The target is the HTH LytTR-type domain of VV1_0503, an uncharacterized response regulatory protein from Vibrio vulnificus.

Target sequence: IPCIGHNRIVIMATESVECAYSDISGVHVRSASQTASTQLTLKVLEEKTSLVRCHRQYLISIKAISEIKLLENGLAEIITKTGFEVPVSRRYLKLLKEMLGL

Starting antibody Fv, with heavy (HC) and light (LC) chains each numbered sequentially: VH: EVQLVQSGAEVKKPGSSVKVSCKASGYTSDDDVYSWVRQAPGQGLEWMGEIIPDIGFTYYAQKFQGRVTITADESTSTAYMELSSLRSEDTAVYYCARGNIRSNVLDYWGQGTLVTVSS VL: NFMLTQPHSVSESPGKTVTISCTRSSGSISSPNLQWYQQRPGSAPTTVIYRGSNRPSGVPDRFSGSIDSSSNSASLTISGLKTEDEADYYCQSYDLREEIRVFGGGTKLTVL

Predicted structure:
């Protein structure tokens, strides 16, 4: 995954990535050691990697999930192995459980 | 420049449906979100729901779930809001607004469409 | 779901400063998802503050926005009030978890 860091272009291995997300400053890719920006869209990342969409603004690596907190009203939140919190939309919770064998 | 032009005012009878269109001109993007917001006379703004045309996802305020249907036609850059089983309290100005999923800010607003529901 | 509470009306003289509050009932208010809109009679809303404190191009610098975490509220401050500022003002938040938008009840600003 090509990424832009401080005064450089950083190539992240897909296997090292815990999640990707979008905000007003662009699309960000997070590993255990760093977060970097990319010119790729979440749609492209979802198509070209093993990352799974869990929210309209977030993709998650199944391997990076430490726990899924079940919240009120059918909502959920992922905690990654490094402690990062990732929201889960209702429309994705069933699919995510299936992918985890739950 | 981006502009949102809505269909014209409508007068409807109770129990019928209305479908309001919102045509965007200018730049469009895969990240576009079209939101619908209504305002009854003398009242505040009330969010009804929205659509992300690129992926076809819709979101509805709980109050309108089951009565509102929001669609989009990417080929014409047009969003639609249909409200069924109309009642007199549905008399309002209906606005479309366009935002972006990356910021969730509604940057552009249409001129509004008055829908009057009367017997 | 949560509510955003605004005062129903505020008034102040030209040249003075007014502050309009917006208090979130549950969950934390956050600047990335908080906007302010101005609506003049007969017109569509327009953005005066986005993401808590940013002004769009064309909005005078006498408009400012802030977040107070301790009171779970946002504020819109308008200094140097002009008669043209007389309008309705709405705060709006996007809820990342529920994927919904919530508008405040609106505040009518009168400039006397």
């Amino acid at each position: 995954i090509p990424c832009i860091g401080h005064n450089r272009i950083v190539i992240m291995a897909t296997e090292s990535v815990e999640c990707a997300y979008s905000d007003i400053s662009g699309v960000h890719v997070r590993s255990a050691s760093q977060t970097a920006s990319t010119q790729l869209t979440l749609k492209v990342l979802e198509e070209k990697t093993s990352l799974v969409r869990c929210h309209r603004q977030y993709l998650i690596s199944i391997k990076a999930i430490s726990e899924i907190k079940l919240l009120e009203n059918g909502l959920a939140e992922i905690i990654t192995k490094t402690g990062f919190e990732v929201p889960v939309s209702r429309r994705y919770l069933k699919l995510l459980k299936e992918m985890l064998g739950l | 420049e981006v502009q949102l032009v809505q269909s014209g005012a409508e007068v409807k009878k109770p129990g019928s449906s209305v479908k309001v269109s919102c045509k965007a001109s200018g730049y469009t993007s895969d990240d576009d979100v079209y939101s619908w917001v209504r305002q009854a006379p003398g009242q505040g703004l009330e969010w009804m729901g929205e659509i992300i045309p690129d992926i076809g996802f819709t979101y509805y305020a709980q109050k309108f779930q089951g009565r509102v249907t929001i669609t989009a036609d990417e080929s014409t850059s047009t969003a639609y809001m249909e409200l069924s089983s109309l009642r007199s309290e549905d008399t309002a100005v209906y606005y479309c607004a366009r935002g972006n999923i990356r910021s969730n800010v509604l940057d552009y607003w249409g001129q509004g469409t008055l829908v009057t529901v009367s017997s | 779901n949560f509510m955003l509470t605004q005062p129903h009306s505020v008034s102040e003289s030209p040249g003075k400063t007014v502050t309009i509050s917006c208090t979130r009932s549950s969950g934390s208010i956050s600047s990335p998802n908080l906007q302010w809109y101005q609506q003049r009679p007969g017109s569509a809303p327009t953005t005066v503050i986005y993401r808590g404190s940013n002004r769009p191009s064309g909005v005078p610098d006498r408009f400012s926005g802030s977040i107070d975490s301790s009171s779970n509220s946002a504020s819109l401050t308008i200094s140097g009030l002009k008669t043209e500022d007389e309008a309705d003002y709405y705060c709006q938040s996007y809820d990342l978890r529920e994927e919904i938008r919530v508008f405040g009840g609106g505040t009518k600003l009168t400039v006397l």

All structures and binding effects here are computed, and only experiments could confirm them.

## Mutant 1: HC Phe57Gln

HC Phe57Gln is predicted to be binding-neutral. In CDR-H2, phenylalanine rests against the target's helix residues Arg91 and Tyr92. Glutamine gives up Tyr92 but hydrogen-bonds to Arg91, apparently an even trade. The starting design remains the baseline, which changes only when a mutant improves on it.

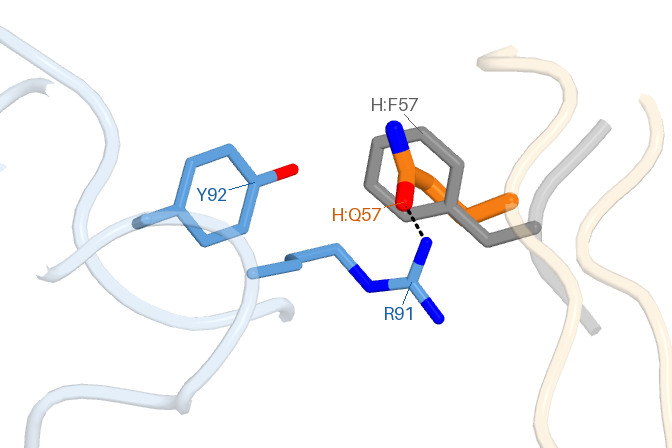
HC Phe57Gln, with the old side chain gray, the new one orange, and target Arg91 and Tyr92 blue. Here and below, any dashes link polar atoms that lie close in one sampled model; the discussion ignores those that don't recur across predictions.

## Mutant 2: LC Tyr94Asp

Judged against the baseline, the LC Tyr94Asp mutant's predicted hold on the target is looser. This CDR-L3 tyrosine lies against target Arg56 and hydrogen-bonds to it. The mutant cannot be placed reliably, but a short, charged side chain may be a poor substitute for the ring's nonpolar surface.

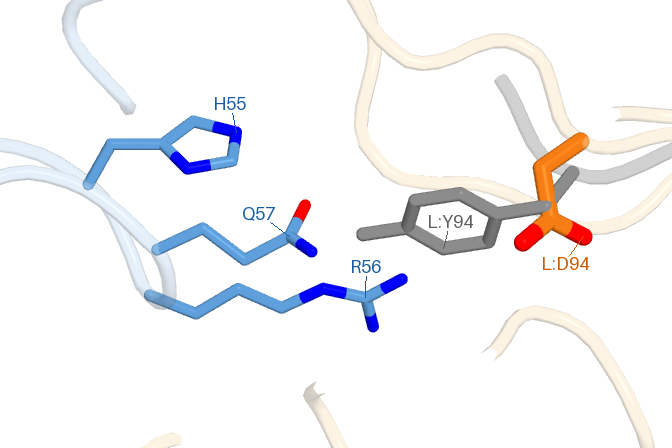
LC Tyr94Asp beside target His55, Arg56 and Gln57.

## Mutant 3: HC Arg102Lys/LC Glu99Asn

In a word, the forecast for HC Arg102Lys/LC Glu99Asn is worse. HC Arg102, in CDR-H3, touches target Ser22 and Asp23 and pairs backbones with Ile24. LC Glu99, in CDR-L3, hydrogen-bonds to target Ser89. The new contacts are uncertain, and neither mutation can be blamed alone.

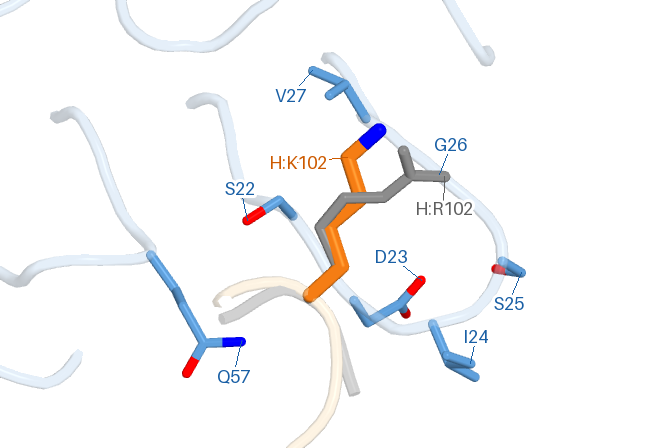
HC Arg102Lys near target Ser22 through Val27 and Gln57.

## Mutant 4: HC Asp54Glu/LC Glu99Asn

If the binder takes on HC Asp54Glu/LC Glu99Asn, its engagement is expected to be impaired. HC Asp54, in CDR-H2, forms a salt bridge with target Lys43; glutamate keeps the charge but adds length. No dependable structure emerges. LC Glu99Asn recurs from the previous loss, making it a suspect, though an unproven one.

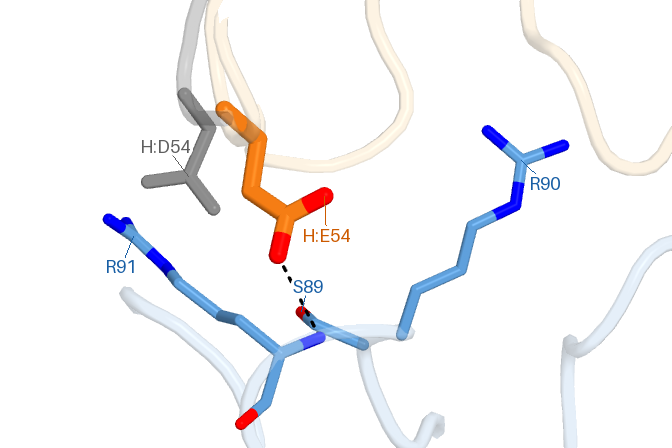
HC Asp54Glu, with the old binder overlaid on the new pose, near target Ser89, Arg90 and Arg91.

## Mutant 5: HC Thr58Arg/HC Arg102His

As I read the prediction, HC Thr58Arg/HC Arg102His is a non-event for binding. HC Thr58, in CDR-H2, makes a backbone hydrogen bond to target Arg91, as HC Arg102 does to target Ile24. Such bonds can survive side-chain changes, but this pose is too uncertain to tell.

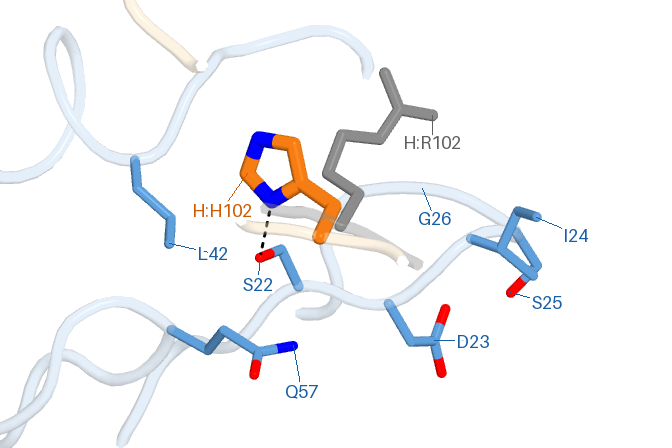
HC Arg102His near target Ser22 through Gly26, Leu42 and Gln57.

## Mutant 6: HC Gly56Asp/LC Arg97Tyr

The HC Gly56Asp/LC Arg97Tyr mutant is predicted to bind more avidly than the baseline. In CDR-L3, LC Arg97 touches target Leu71 and forms a salt bridge with Glu77. Tyrosine instead spreads across Leu71, Glu77 and Pro87, a partly hydrophobic strand surface that plausibly suits a ring.

HC position 56, in CDR-H2, has no consistent contact before or after. Tyrosine therefore seems the likelier cause, although the two effects are not separated. Both mutations enter the baseline.

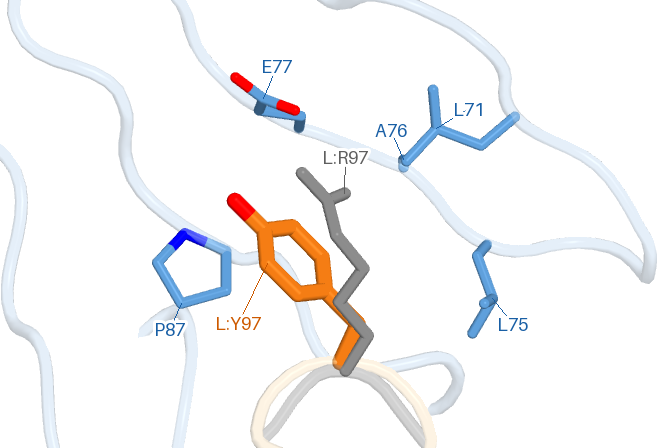
LC Arg97Tyr among target Leu71, Leu75, Ala76, Glu77 and Pro87.

## Mutant 7: HC Phe57Ala

HC Phe57Ala is a predicted gain for binding. Alanine keeps target Arg91 and releases Tyr92, while its neighbors add contacts: HC Asp54 a backbone hydrogen bond to target Lys43, and HC Ile55 and HC Tyr59 packing against target Arg53 and Arg91, respectively. Removing bulk may let CDR-H2 settle in a way that the longer glutamine does not. The mutation joins the baseline.

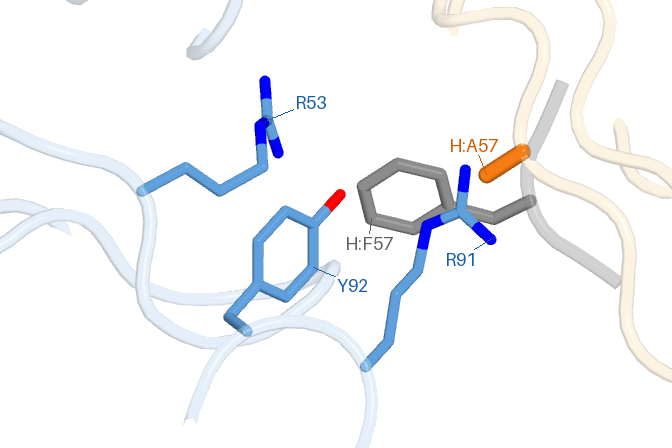
HC Phe57Ala with target Arg53, Arg91 and Tyr92.

## Mutant 8: HC Ile52Ala/LC Asn33Tyr

Against the baseline, the modelled hold of HC Ile52Ala/LC Asn33Tyr is slightly looser. Shortening HC Ile52 removes its contact with target Arg56, and CDR-H2 also loses its salt bridge to target Lys43 and some packing against Arg91. LC position 33, in CDR-L1, makes no lasting contact either way, so the missing isoleucine is the more plausible cause.

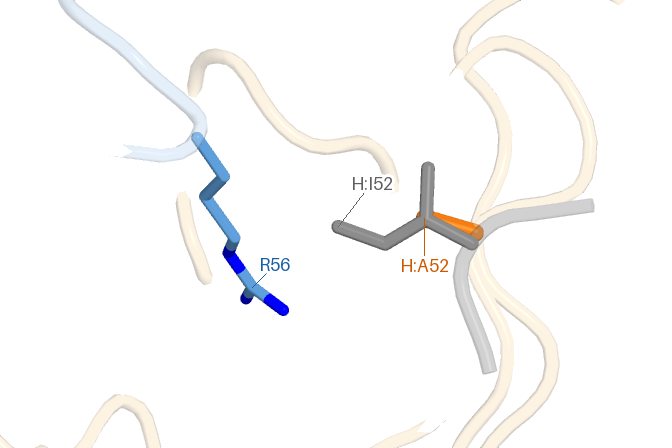
HC Ile52Ala beside target Arg56.

## Mutant 9: HC Asp56Gln/LC Leu96His

My one-word summary of the prediction for HC Asp56Gln/LC Leu96His is worse. HC position 56 only grazes target Arg91 in either form. In CDR-L3, histidine retains leucine's contacts with target His55 and Pro87 and adds a hydrogen bond to His55. However, hydrogen bonds to target Ile24 and Glu77 disappear elsewhere, perhaps outweighing that addition.

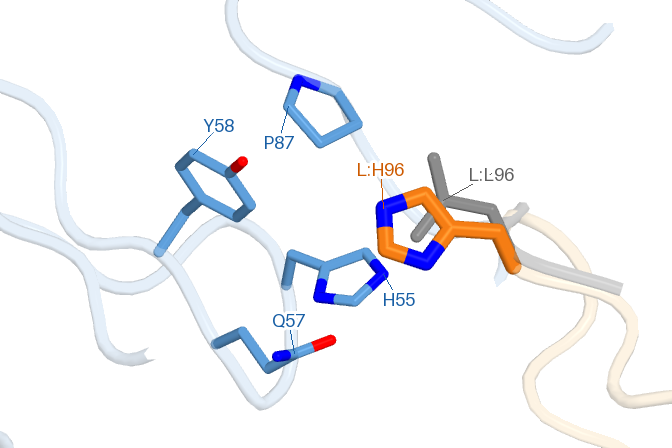
LC Leu96His with target His55, Gln57, Tyr58 and Pro87.

## Mutant 10: HC Thr58Lys/LC Tyr94Ile

With HC Thr58Lys/LC Tyr94Ile, engagement is expected to be preserved. Lysine merely brushes target Arg91, without threonine's backbone bond, and isoleucine loses tyrosine's contacts with target Arg56. New packing by HC Arg102 and LC Glu99 may compensate. Set beside aspartate, isoleucine hints that nonpolar character matters more at LC position 94 than a hydrogen bond.

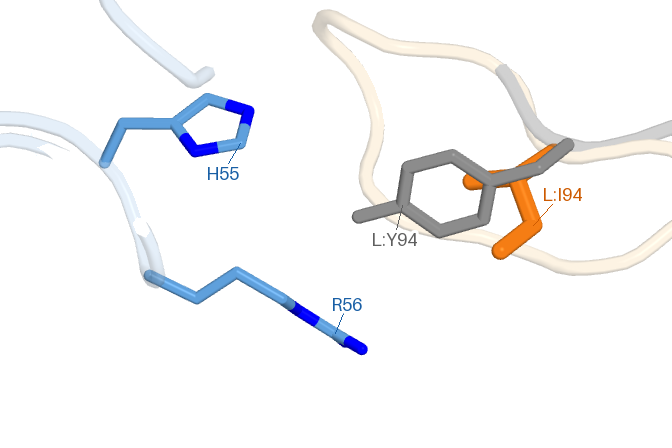
LC Tyr94Ile beside target His55 and Arg56.

## Mutant 11: HC Asn104Tyr

The way I see it, HC Asn104Tyr is a predicted non-event for binding. This CDR-H3 position exchanges a hydrogen bond to target Arg56 for a bond and packing with Gln57. The exchange appears balanced, and the baseline keeps asparagine.

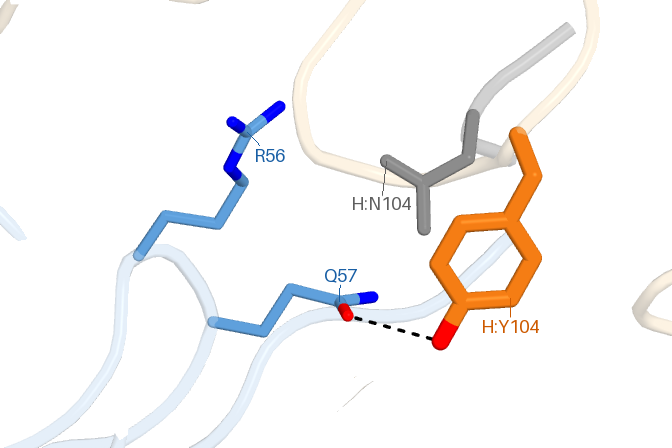
HC Asn104Tyr beside target Arg56 and Gln57.

## Mutant 12: HC Arg102Ala

The HC Arg102Ala mutant is expected to bind much as the baseline does. Alanine still touches target Asp23 and pairs backbones with Ile24, suggesting that the main chain does most of the work here. With nothing gained, arginine stays.

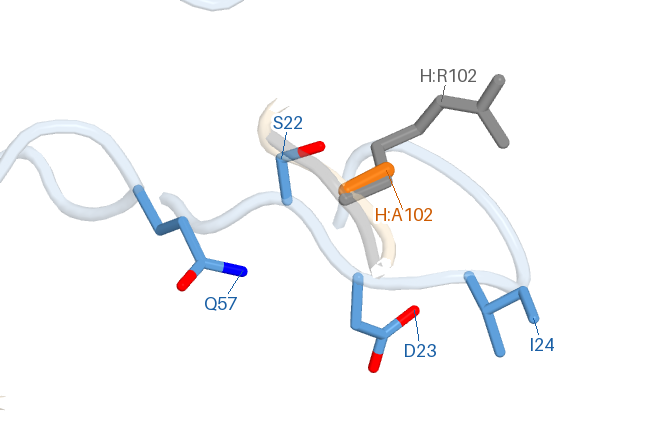
HC Arg102Ala with target Ser22, Asp23, Ile24 and Gln57.

## Mutant 13: HC Ile101Tyr

HC Ile101Tyr is a computed loss for binding. At this CDR-H3 position, both residues lie against target Arg56 and make a backbone hydrogen bond to Gln57. The difference appears in CDR-H2, which loses packing against target Lys43, Arg53 and Arg91. The larger ring may disturb how that loop sits.

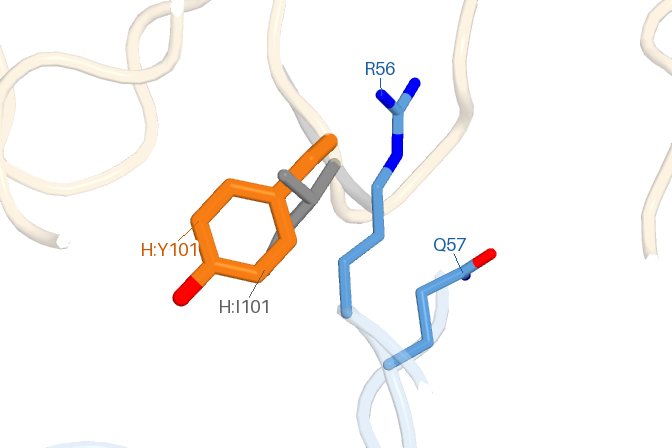
HC Ile101Tyr beside target Arg56 and Gln57.

## Mutant 14: HC Ala57Arg/HC Arg102Ala

Judged against the baseline, the predicted hold of HC Ala57Arg/HC Arg102Ala is far looser. HC Arg57 gains a hydrogen bond to target Tyr92 but brings positive charge close to Arg91. HC Ala102 keeps target Asp23 yet now loses the backbone bond to Ile24. Since HC Arg102Ala alone is neutral, bulk and repulsion at HC position 57 probably drive the loss, though the mutations may interact.

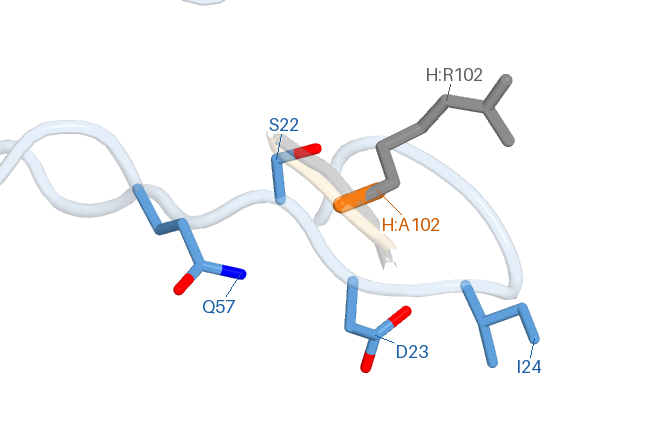
HC Arg102Ala in the double mutant, with target Ser22, Asp23, Ile24 and Gln57.

## Mutant 15: LC Tyr94Trp

If I had to sum up the prediction for LC Tyr94Trp in a word, it would be better. Tryptophan gives up tyrosine's hydrogen bond to target Arg56 but covers both His55 and Arg56, and LC Glu99 also comes to rest against target His55. A broad aromatic face may suit these flat side chains, consistent with the earlier hint that nonpolar surface matters here. The mutation is carried into the baseline.

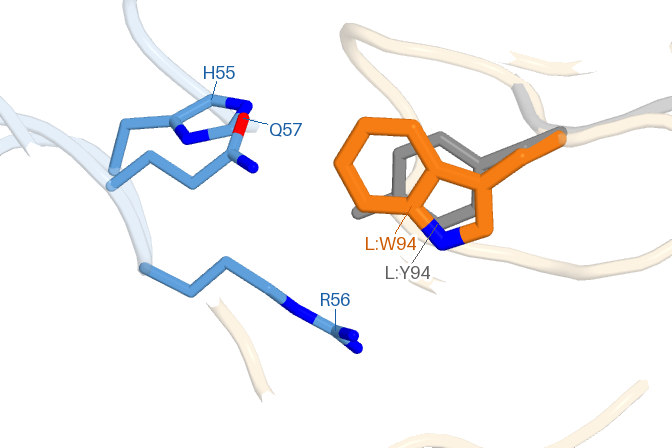
LC Tyr94Trp with target His55, Arg56 and Gln57.

## Mutant 16: HC Arg102Trp

If the binder takes on HC Arg102Trp, its engagement is predicted to suffer. Tryptophan touches target Ser22, Asp23, Ile24 and Gln57, but the backbone pairing with Ile24 is gone. So are the salt bridge to target Lys43 and backbone bonds to Arg91 and Gln57. Accommodating the ring seems to cost more than its packing returns.

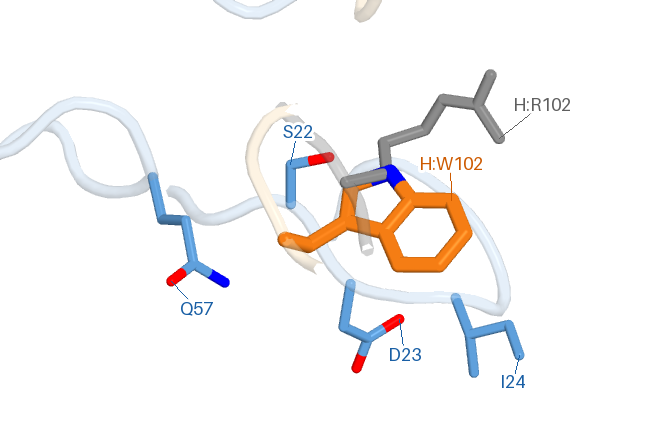
HC Arg102Trp among target Ser22, Asp23, Ile24 and Gln57.

## What the target wants

The best design is mutant 15, carrying HC Gly56Asp/HC Phe57Ala/LC Tyr94Trp/LC Arg97Tyr. It is predicted to bind far better than the start, with a confidently modelled interface.

Final sequence: VH: EVQLVQSGAEVKKPGSSVKVSCKASGYTSDDDVYSWVRQAPGQGLEWMGEIIPDIDATYYAQKFQGRVTITADESTSTAYMELSSLRSEDTAVYYCARGNIRSNVLDYWGQGTLVTVSS VL: NFMLTQPHSVSESPGKTVTISCTRSSGSISSPNLQWYQQRPGSAPTTVIYRGSNRPSGVPDRFSGSIDSSSNSASLTISGLKTEDEADYYCQSWDLYEEIRVFGGGTKLTVL

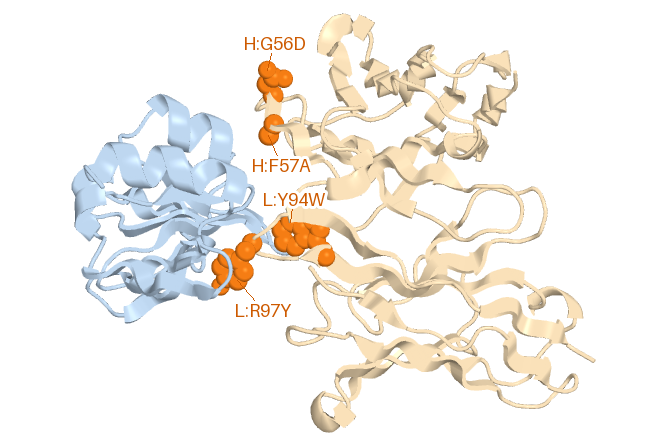
The final complex, with the target pale blue, the binder pale orange and the changed side chains as orange spheres.

The predictions favor a binder that surrounds target Arg56, with salt bridges from HC Glu50 and LC Glu99 and packing from HC Ile52, HC Ile101 and a broad aromatic at LC position 94. On the target's strands, they favor LC Leu96 against His55 and Pro87, and LC Tyr97 across Leu71, Leu75 and Pro87, although that tyrosine is tested only alongside HC Asp56. Acidic HC Asp54 and LC Glu98 complement target Lys43 and Arg90.

HC position 57 does best when small, and HC position 102 accepts arginine or alanine with its backbone paired to target Ile24. The predictions argue against aspartate at LC position 94, tyrosine at HC position 101 and tryptophan at HC position 102. On evidence from double mutants, they also discourage trimming HC Ile52, replacing LC Glu99 with asparagine and, especially, placing a large positive side chain at HC position 57 beside target Arg91.